# Fitting a nanobody to the helices and strands of a GAF domain protein

A site that mixes oily side chains with charged ones poses a chemical problem: a binder must cover the nonpolar surface without stranding polar groups away from water. The target here, a GAF domain-containing protein from Agromyces, presented such a site, with leucines and methionines on its helices and strands and charged residues nearby.

Target sequence: MTLPAGVAEAVERHPELPPFRLLLPAGWTRHLPTDDEERELLARMRERIRPLGRPDLEFQLTAGTKAAFRELRAKDGIAMYLPTEVGESTAVPMSMSACRITGPDGRPLDGQVAELFRRHGAEFLGDDRTIVRWRRTFATLPGLERVGTEQVNHLVPVPGTGRRVGVLLSTAILRDPGDPVEGIDLDALVAFADAIASTFAWAPSRGAAGD

Starting nanobody sequence: DVQLVESGGGLVQAGGSLRLSCAASGFTFSSYIMYWGRQAPGKGREWVSGISQEGDETAYASSVKGRFTISRDNAKNTLYLQMNNLKPEDTALYYCVKPAPPIPFYIGDPIKNGYWGQGTQVTVSS

Co-folded model of the target and the binder:
């Protein structure tokens, strides 16, 4: 699976990880979990919504964005990837985050991964068995699974940690969001998330001779 | 198991007041923005008010601004709606809403993708 033309490279550096990269779709931007990044994004959002005169939308965007940055910081977040520069007719109801995760009590993630395969439909993304992928559905109403949020997760173990540390890419997709592109196929958006995640690669460090 | 249990509804004369409460459980209440929504007879669901995790930002639908006040008590896992100067058009089933996880930078329908409780009836007589 390939990404559309015009993709950009995002390179991530975290003090407790080897550097890694993703290819982002055209119009997607990268945001660190910092106060300055949050403030800048909120300012851009407010300019986008100011002409609408809608306090419900302004509150949703402001409070929702603050909550997303707060959660990202709380989860040892590395970055968030958002379609901030796509046109309104191509807006998609999705975001992706990257977080560092560790096994419980310093143990390998093996037990959690085994459970994902046994009970949560996990599978390897592609043939090389590097990326574990699973989906979660969060219903908004009991018994109405189609309304809510779909979460697509991709877990990449960090080399040299005995599978104790991983990078978790989490993609949230609103189902039936009432957006301007109603009728978007959820499976297509899930495949889109898989395509982005499939570009994951450990990047060479700048000082490879000393690393 | 997410549960939202609304209370405090009833029959009230126009110009009167009611205070709604919502007891929340099954999630970390203080980590979520919360909404009040309502549904009048024969109408669709309507967003009424929202409050941030810390309670420091609030917003209201234009039809209730100045009359309704949203608040929260994170120590008690409770959301409130103080409704003053009630009008017959405020007659509705009122719901506490836990929104779906936010999608940053996305403009969507703020009430469509949340978990709604069973509701509490408010009836305003003329």
């Amino acid at each position: 699976m390939t990404l559309p033309a015009g993709v950009a490279e995002a390179v991530e550096r975290h003090p407790e990880l080897p550097p890694f990269r993703l290819l982002l779709p055209a119009g997607w931007t990268r945001h660190l979990p910092t106060d300055d990044e949050e403030r800048e994004l909120l300012a851009r959002m407010r300019e986008r919504i100011r002409p609408l005169g809608r306090p419900d939308l302004e509150f949703q965007l402001t409070a929702g964005t603050k909550a997303a940055f707060r959660e990202l910081r709380a989860k040892d977040g590395i970055a968030m990837y958002l379609p901030t520069e796509v046109g309104e007719s191509t807006a998609v109801p999705m975001s992706m985050s990257a977080c560092r995760i560790t096994g419980p009590d310093g143990r390998p993630l093996d037990g959690q991964v085994a459970e994902l395969f046994r009970r949560h439909g996990a599978e390897f993304l592609g043939d090389d068995r590097t990326i574990v992928r699973w989906r979660r559905t969060f219903a908004t109403l009991p018994g109405l699974e189609r309304v809510g949020t779909e979460q697509v997760n991709h877990l990449v173990p960090v080399p040299g940690t005995g599978r104790r540390v991983g990078v978790l890419l989490s993609t949230a997709i609103l189902r039936d969001p009432g957006d301007p592109v109603e009728g978007i196929d959820l499976d297509a958006l899930v495949a889109f998330a898989d395509a982005i995640a499939s570009t994951f690669a450990w990047a060479p460090s700048r000082g490879a001779a000393g690393d | 198991d997410v549960q939202l249990v609304e209370s405090g509804g009833g029959l009230v004369q126009a110009g009167g007041s009611l205070r709604l409460s919502c007891a929340a459980s099954g999630f970390t209440f203080s980590s979520y923005i919360m909404y009040w929504g309502r549904q009048a007879p024969g109408k669709g669901r309507e967003w009424v008010s929202g409050i941030s995790q810390e309670g420091d930002e609030t917003a209201y639908a234009s039809s209730v601004k100045g009359r309704f006040t949203i608040s929260r008590d994170n120590a008690k896992n409770t959301l409130y709606l103080q409704m003053n100067n009630l009008k017959p058009e405020d007659t509705a089933l009122y719901y506490c809403v836990k929104p779906a996880p936010p999608i940053p930078f996305y403009i969507g329908d703020p009430i469509k993708n949340g978990y709604w409780g069973q509701g509490t009836q408010v009836t305003v007589s003329s």

All structures and binding outcomes described here were computed, and none was measured. Each step altered the working design, meaning the best nanobody so far. Changes always refer to the nanobody, whose binding loops are CDR1, CDR2 and CDR3, and target residues are marked as such.

## CDR3 and the neighboring loops

Step 1 combined P102L and G114Q in CDR3 and scored about level with the working design. P102 had touched target G64, while leucine also reached Q60 and A63 on the same helix. Q114 found no steady partner, and the salt bridge from binder K112 to target D176 was lost. Neither change was kept.

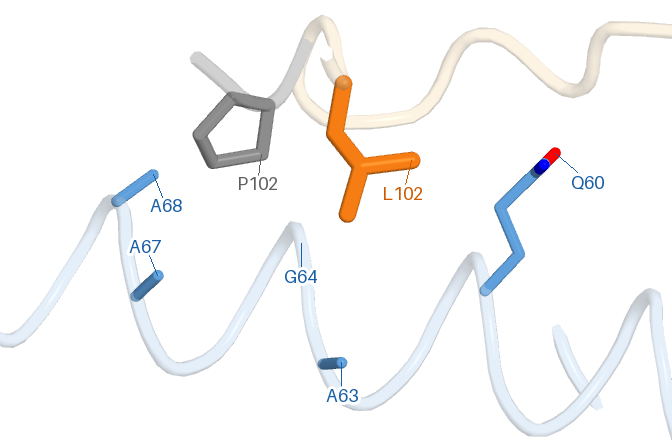
P102L beside target Q60, A63 and G64, with the old side chain in gray, the new one in orange and target residues in blue. Throughout, dashed lines are the polar contacts of just the one model drawn; the description keeps to bonds found in a majority of the models.

Step 2, Y35F in CDR1 with Y106I in CDR3, left predicted binding essentially unchanged and was not adopted. Position 35 lay against target F59 with or without its hydroxyl. The smaller I106 retained target P93 and L174 but gave up V92 and P177.

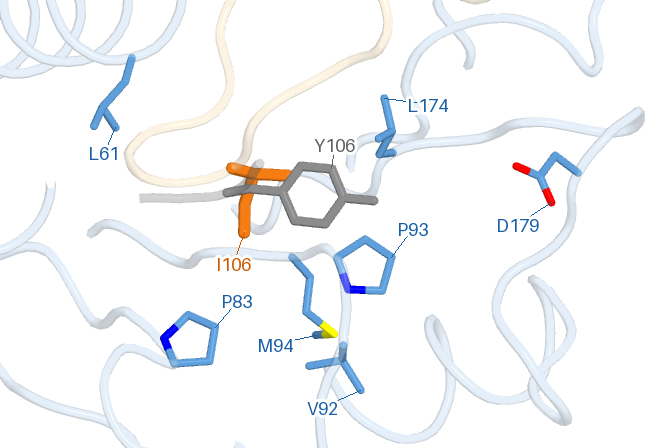
Y106I near target V92, P93, M94 and L174.

In step 3, Y35F, E57Y and A100V together had a neutral predicted effect. In CDR2, E57 traded its salt bridge with target K66 for tyrosine packing against F59 and T62. In CDR3, valine firmed up a marginal contact with target L174, while binder F35 stayed on target F59. The new packing may have offset the lost charge pair, and the working design stood.

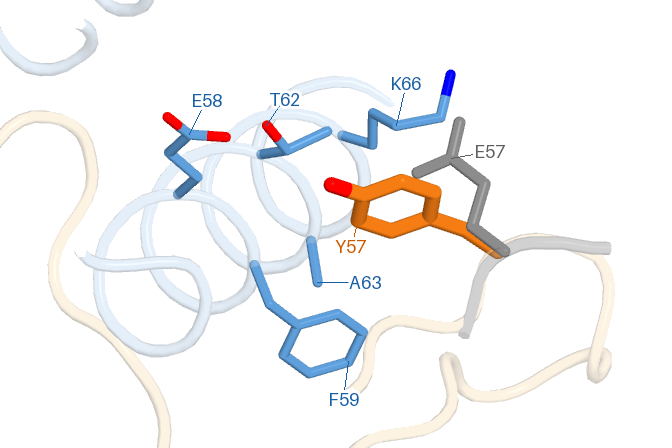
E57Y beside target F59, T62 and K66.

Step 4 made the CDR3 change I107P alone and scored about the same, so it was not retained. Proline kept isoleucine's contacts with target L57 and L61 but no longer reached R48 and I49. This suggested that a compact nonpolar residue was enough here.

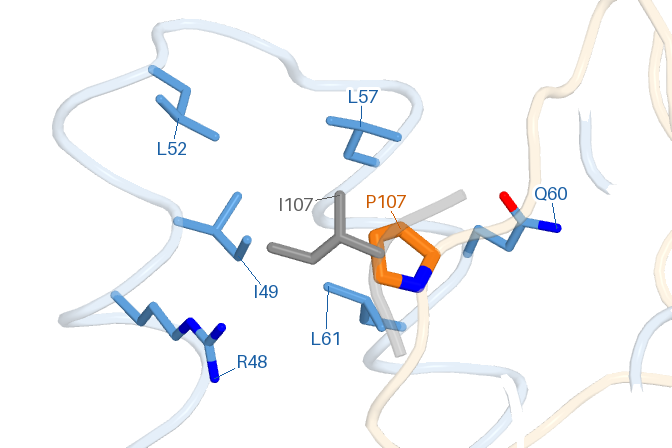
I107P among target R48, I49, L57 and L61.

With Y106G, the step 5 variant was expected to bind about as well as the working design, which stayed in place. Tyrosine had covered target V92, P93, L174 and P177, whereas glycine only grazed that area. The ring apparently contributed less than its contacts implied.

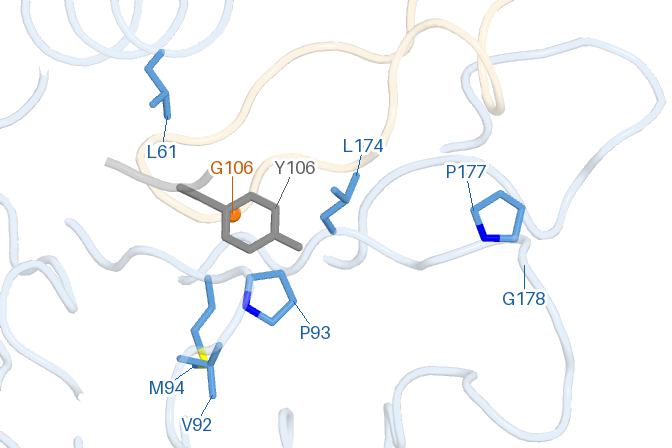
Y106G beside target V92, P93, L174 and P177.

## The helical face and the nonpolar patch beside it

Step 6 paired Y35F with G50T in CDR2, was predicted to bind more weakly, and was discarded. Threonine pressed against target F59, which glycine had scarcely reached, and binder F35 moved from target F59 to Q60. Binder I107 also lost target L57. Since Y35F had appeared in neutral variants, crowding at position 50 was the likelier cause.

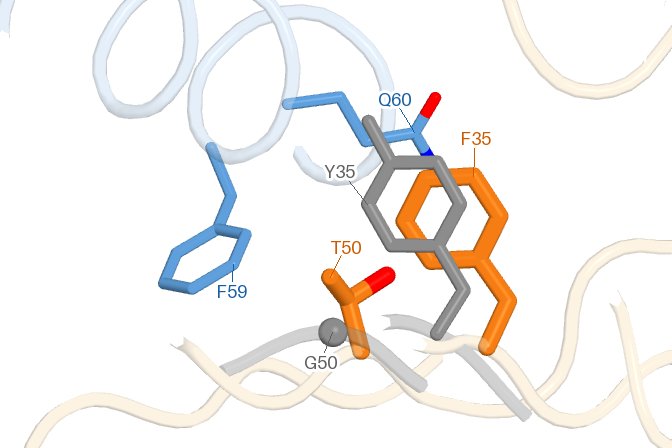
Y35F and G50T beside target F59 and Q60.

Step 7 introduced I51V in CDR2 with F105N and I107Q in CDR3, and scored below the working design. Position 51 remained peripheral. N105 formed hydrogen bonds with target R48 and the P83 backbone, but lacked the ring's packing against L41 and M45. Q107 left the target's I49, L57 and L61. Polar contacts seemed a poor exchange for nonpolar burial, and the set was dropped.

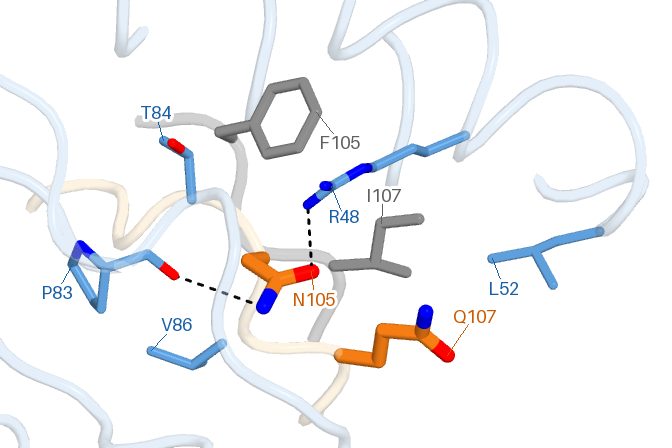
F105N and I107Q near target R48, L52, P83 and T84, with the old binder laid onto the new pose.

For P104F with Y115H, both in CDR3, the predicted effect in step 8 was strongly negative. P104 had nestled against target A68, M80 and L82, and Y115 against target T140 and P142. The variant could not be placed reliably on the target, so its contacts offered no explanation. It was rejected.

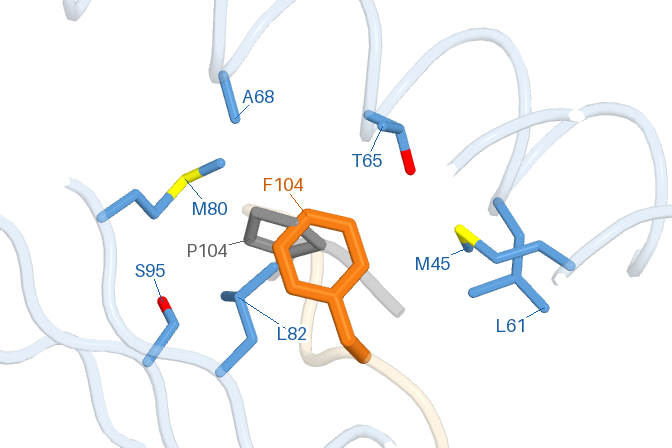
P104F with target M45, A68, M80 and L82.

Step 9, P104Y with N113Q, was inferior by the score and was also set aside. Tyrosine lay along target G64, T65 and A68, losing the strand residues M80 and L82. Later in CDR3, Q113 kept target L174 but lost asparagine's hydrogen bonds to the backbone of G148, R175 and D176. Either the bulky ring or the longer amide could have spoiled the fit.

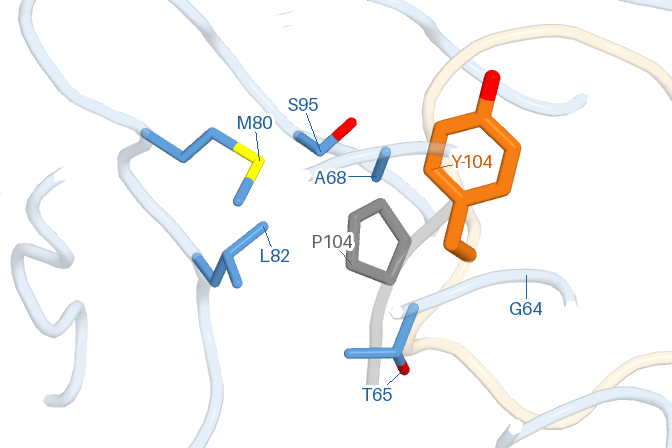
P104Y among target G64, T65, A68, M80 and L82.

## CDR3 between helix and strands

Y106G and N113M made the step 10 variant a weaker binder in prediction. Methionine touched target L174 and D176 but could not replace the amide's hydrogen bonds. G106 only brushed target V92 and P93, and the nanobody shifted. Because Y106G alone had been neutral, N113M or the combination probably carried the cost. Neither was kept.

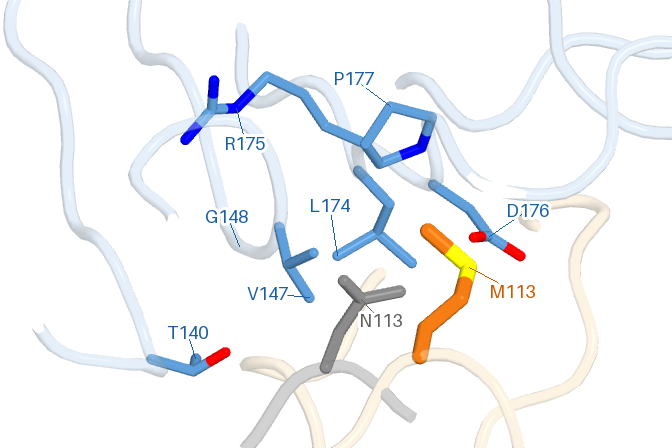
N113M near target G148, L174, R175 and D176.

Step 11 made P102L alone and was predicted to bind more tightly. Leucine again extended the contact from target G64 to Q60 and A63, plausibly covering helix surface left open by the small glycine and alanine. Binder P101 also gained target G148. The comparison with step 1 suggested that G114Q had cancelled this benefit. P102L entered the working design.

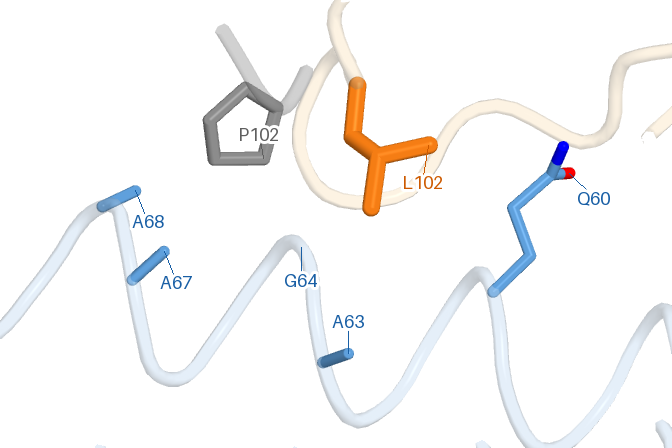
P102L against target Q60, A63 and G64.

Step 12 combined I33R in CDR1, T58P in CDR2 and I107W in CDR3, and scored far below the working design. I33 had rested on target F59 and A63, and I107 on target I49, L57 and L61, while T58 made little contact. No dependable arrangement emerged for the variant, which was dropped. A buried charge, a constrained backbone or an oversized ring could each have been responsible.

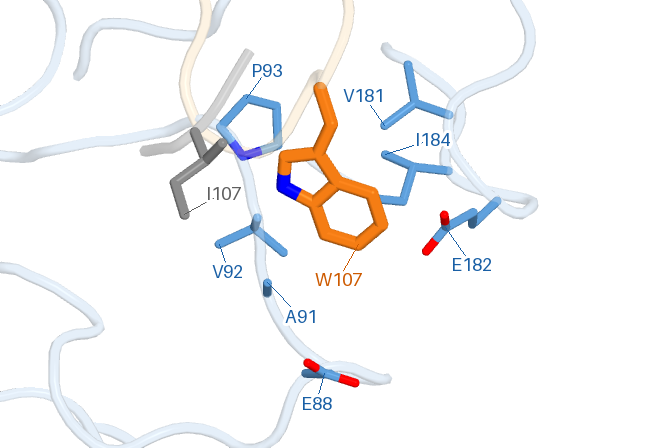
I107W near target A91, V92, P93 and V181, with the variant laid onto the earlier design's pose.

The CDR3 changes of step 13, I103Y and G114S, had a negative predicted effect and were not kept. Tyrosine retained target M94, A172 and L174 and exchanged P93 for S95, while S114 only skimmed target L141. Binder L102 lost target A63 and G64, suggesting that the loop had been nudged off the helix.

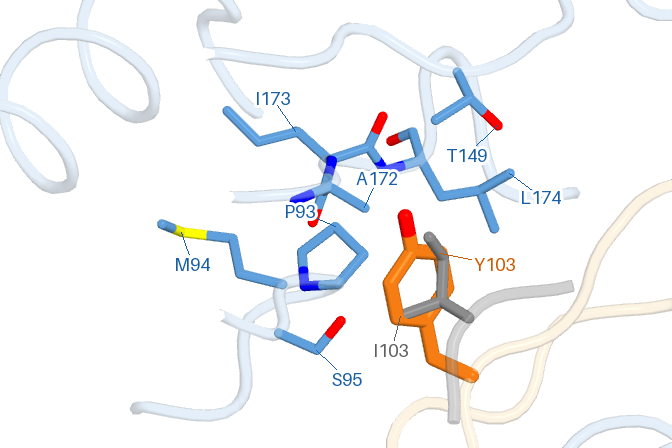
I103Y among target M94, S95, A172 and L174.

Step 14 brought L102R and G108A into CDR3 and was superior by the score. Arginine kept target Q60, released A63 and G64, and formed a salt bridge with D176, as suits a long chain with a charged tip. Position 108 preserved its backbone hydrogen bond to target Q60, and alanine may have steadied the loop. Both changes were carried forward, their separate shares unknown.

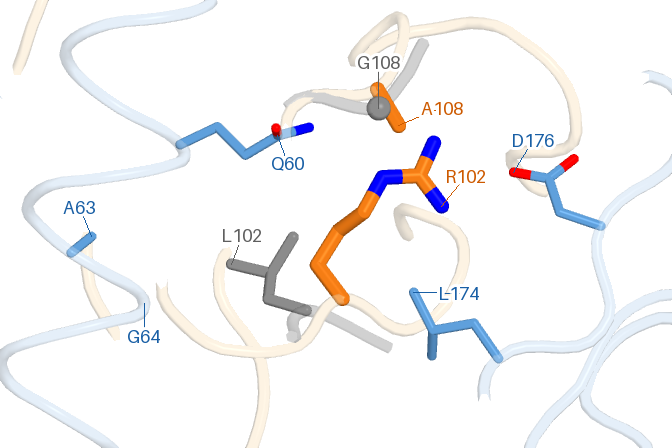
L102R and G108A with target Q60, A63, G64 and D176.

After P101V, I103E and I107P in step 15, the nanobody was expected to be a stronger binder. V101 added target V147 and L174 to proline's contact with G148. E103 left target P93, M94 and S95, kept L174 and gained T149, with no salt bridge to explain a benefit from its charge. P107 held target L57 and L61 and exchanged I49 for Q60, to which binder Y35 gained a hydrogen bond. All three changes joined the working design, though none could be credited alone.

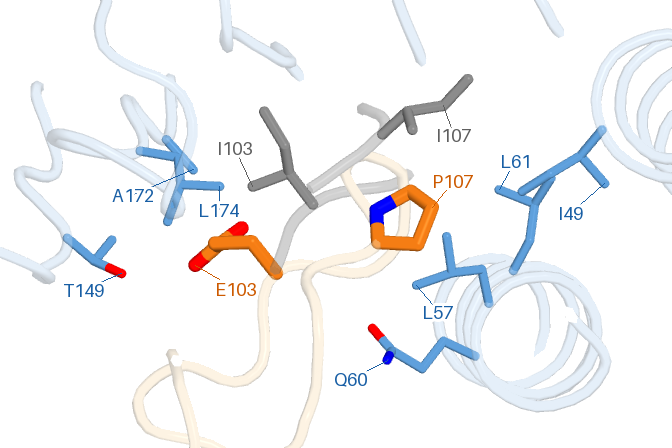
I103E and I107P with target L57, Q60, L61, T149 and L174.

## Packing around CDR3 and CDR2

Step 16 combined T58S, A100G and F105H and was predicted to bind far more weakly. By then F105 occupied a largely nonpolar pocket of target M45, T65, A68, M80 and L82. The more polar histidine instead touched target P83 and hydrogen bonded to the M94 backbone. G100 lost alanine's contact with target V147, and position 58 stayed marginal. Lost nonpolar packing was a plausible cause, and the changes were discarded.

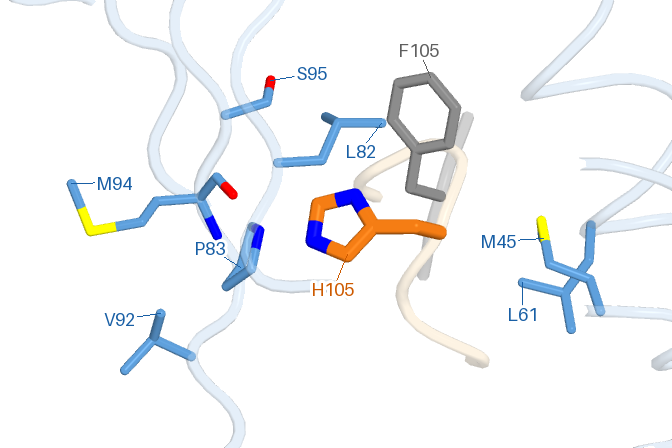
F105H near target M45, L82, P83 and M94.

V101A, the only change in step 17, scored below the working design. Alanine kept target G148 but could not reach V147 or L174, and binder Y106 lost its hydrogen bond to the target M94 backbone. Valine's branches appeared both to cover this surface and to position the loop, and valine stayed.

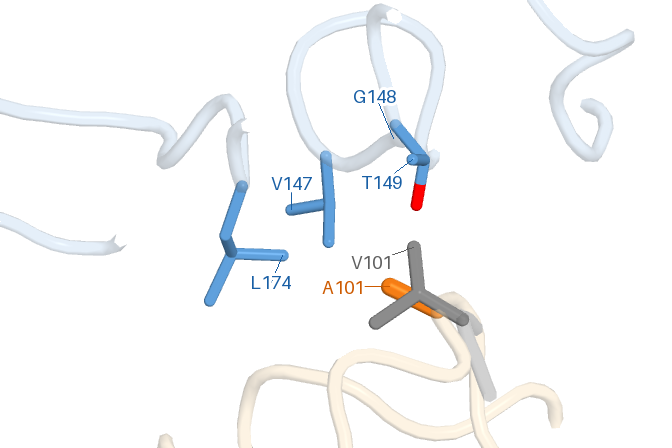
V101A beside target V147, G148 and L174.

Step 18, G50L in CDR2, was inferior by the score and was not adopted. Leucine packed against target D56 and F59, where glycine had made almost no contact. However, binder Y35 lost target F59, and binder E57 lost its packing against target T62 and K66. As with threonine, a side chain here seemed to displace its neighbors.

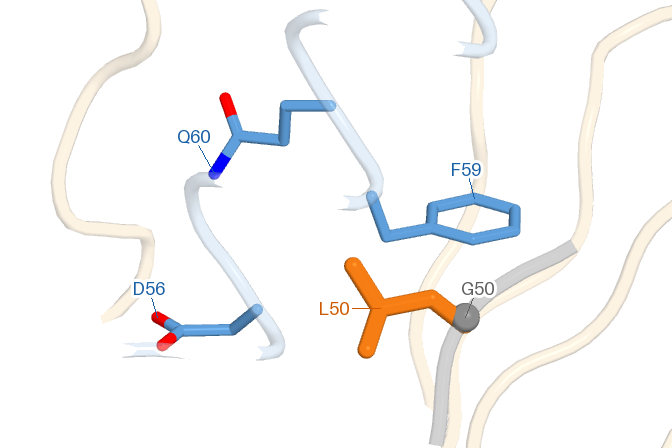
G50L beside target D56, F59 and Q60.

## The whole interface

The best design came from step 15 and scored far above the starting nanobody. Relative to the start, it carried P101V, P102R, I103E, I107P and G108A, all in CDR3, and its interface was predicted with confidence.

Final nanobody sequence: DVQLVESGGGLVQAGGSLRLSCAASGFTFSSYIMYWGRQAPGKGREWVSGISQEGDETAYASSVKGRFTISRDNAKNTLYLQMNNLKPEDTALYYCVKPAVREPFYPADPIKNGYWGQGTQVTVSS

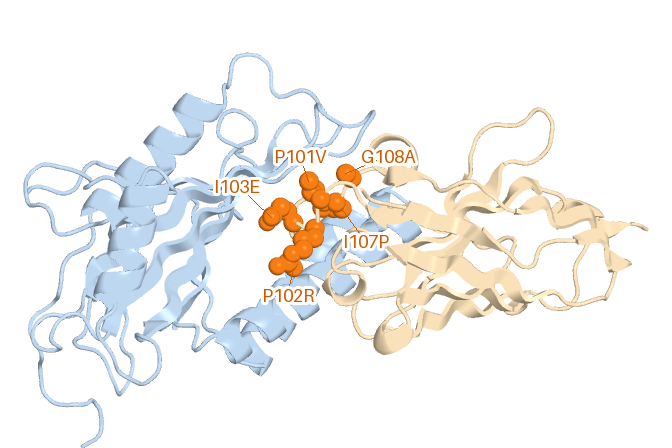
The final complex, with the target in pale blue, the binder in pale orange and side chains that differ from the start as orange spheres.

The predictions favored a CDR3 that bridged the target's helices and strands with well-fitted nonpolar groups. These were a branched V101 against target V147 and L174, a compact P104 against target G64 and A68, and an aromatic F105 among target M45, M80 and L82. Either proline or isoleucine at 107 suited target L57 and L61. Outside CDR3, binder I33 and Y35 covered target F59 and Q60, with glycine at 50 apparently leaving them room.

Polar contacts surrounded this core. Position 102 favored a longer side chain, first leucine and then, alongside A108, an arginine that finally paired with target E71. Binder D56, E57 and D109 formed salt bridges with target R70, K66 and R54, respectively. Binder Y35 and the A108 backbone hydrogen bonded to target Q60, and binder N113 to target R146.

The predictions disfavored adding bulk at 50 or trimming V101 to alanine. Less certainly, because the changes came in groups, they disfavored aromatic rings at 103 or 104, polar replacements for F105, glutamine or tryptophan at 107, and longer substitutes for N113. A new contact was no guarantee of a predicted gain, and had to be weighed against what the neighboring residues lost.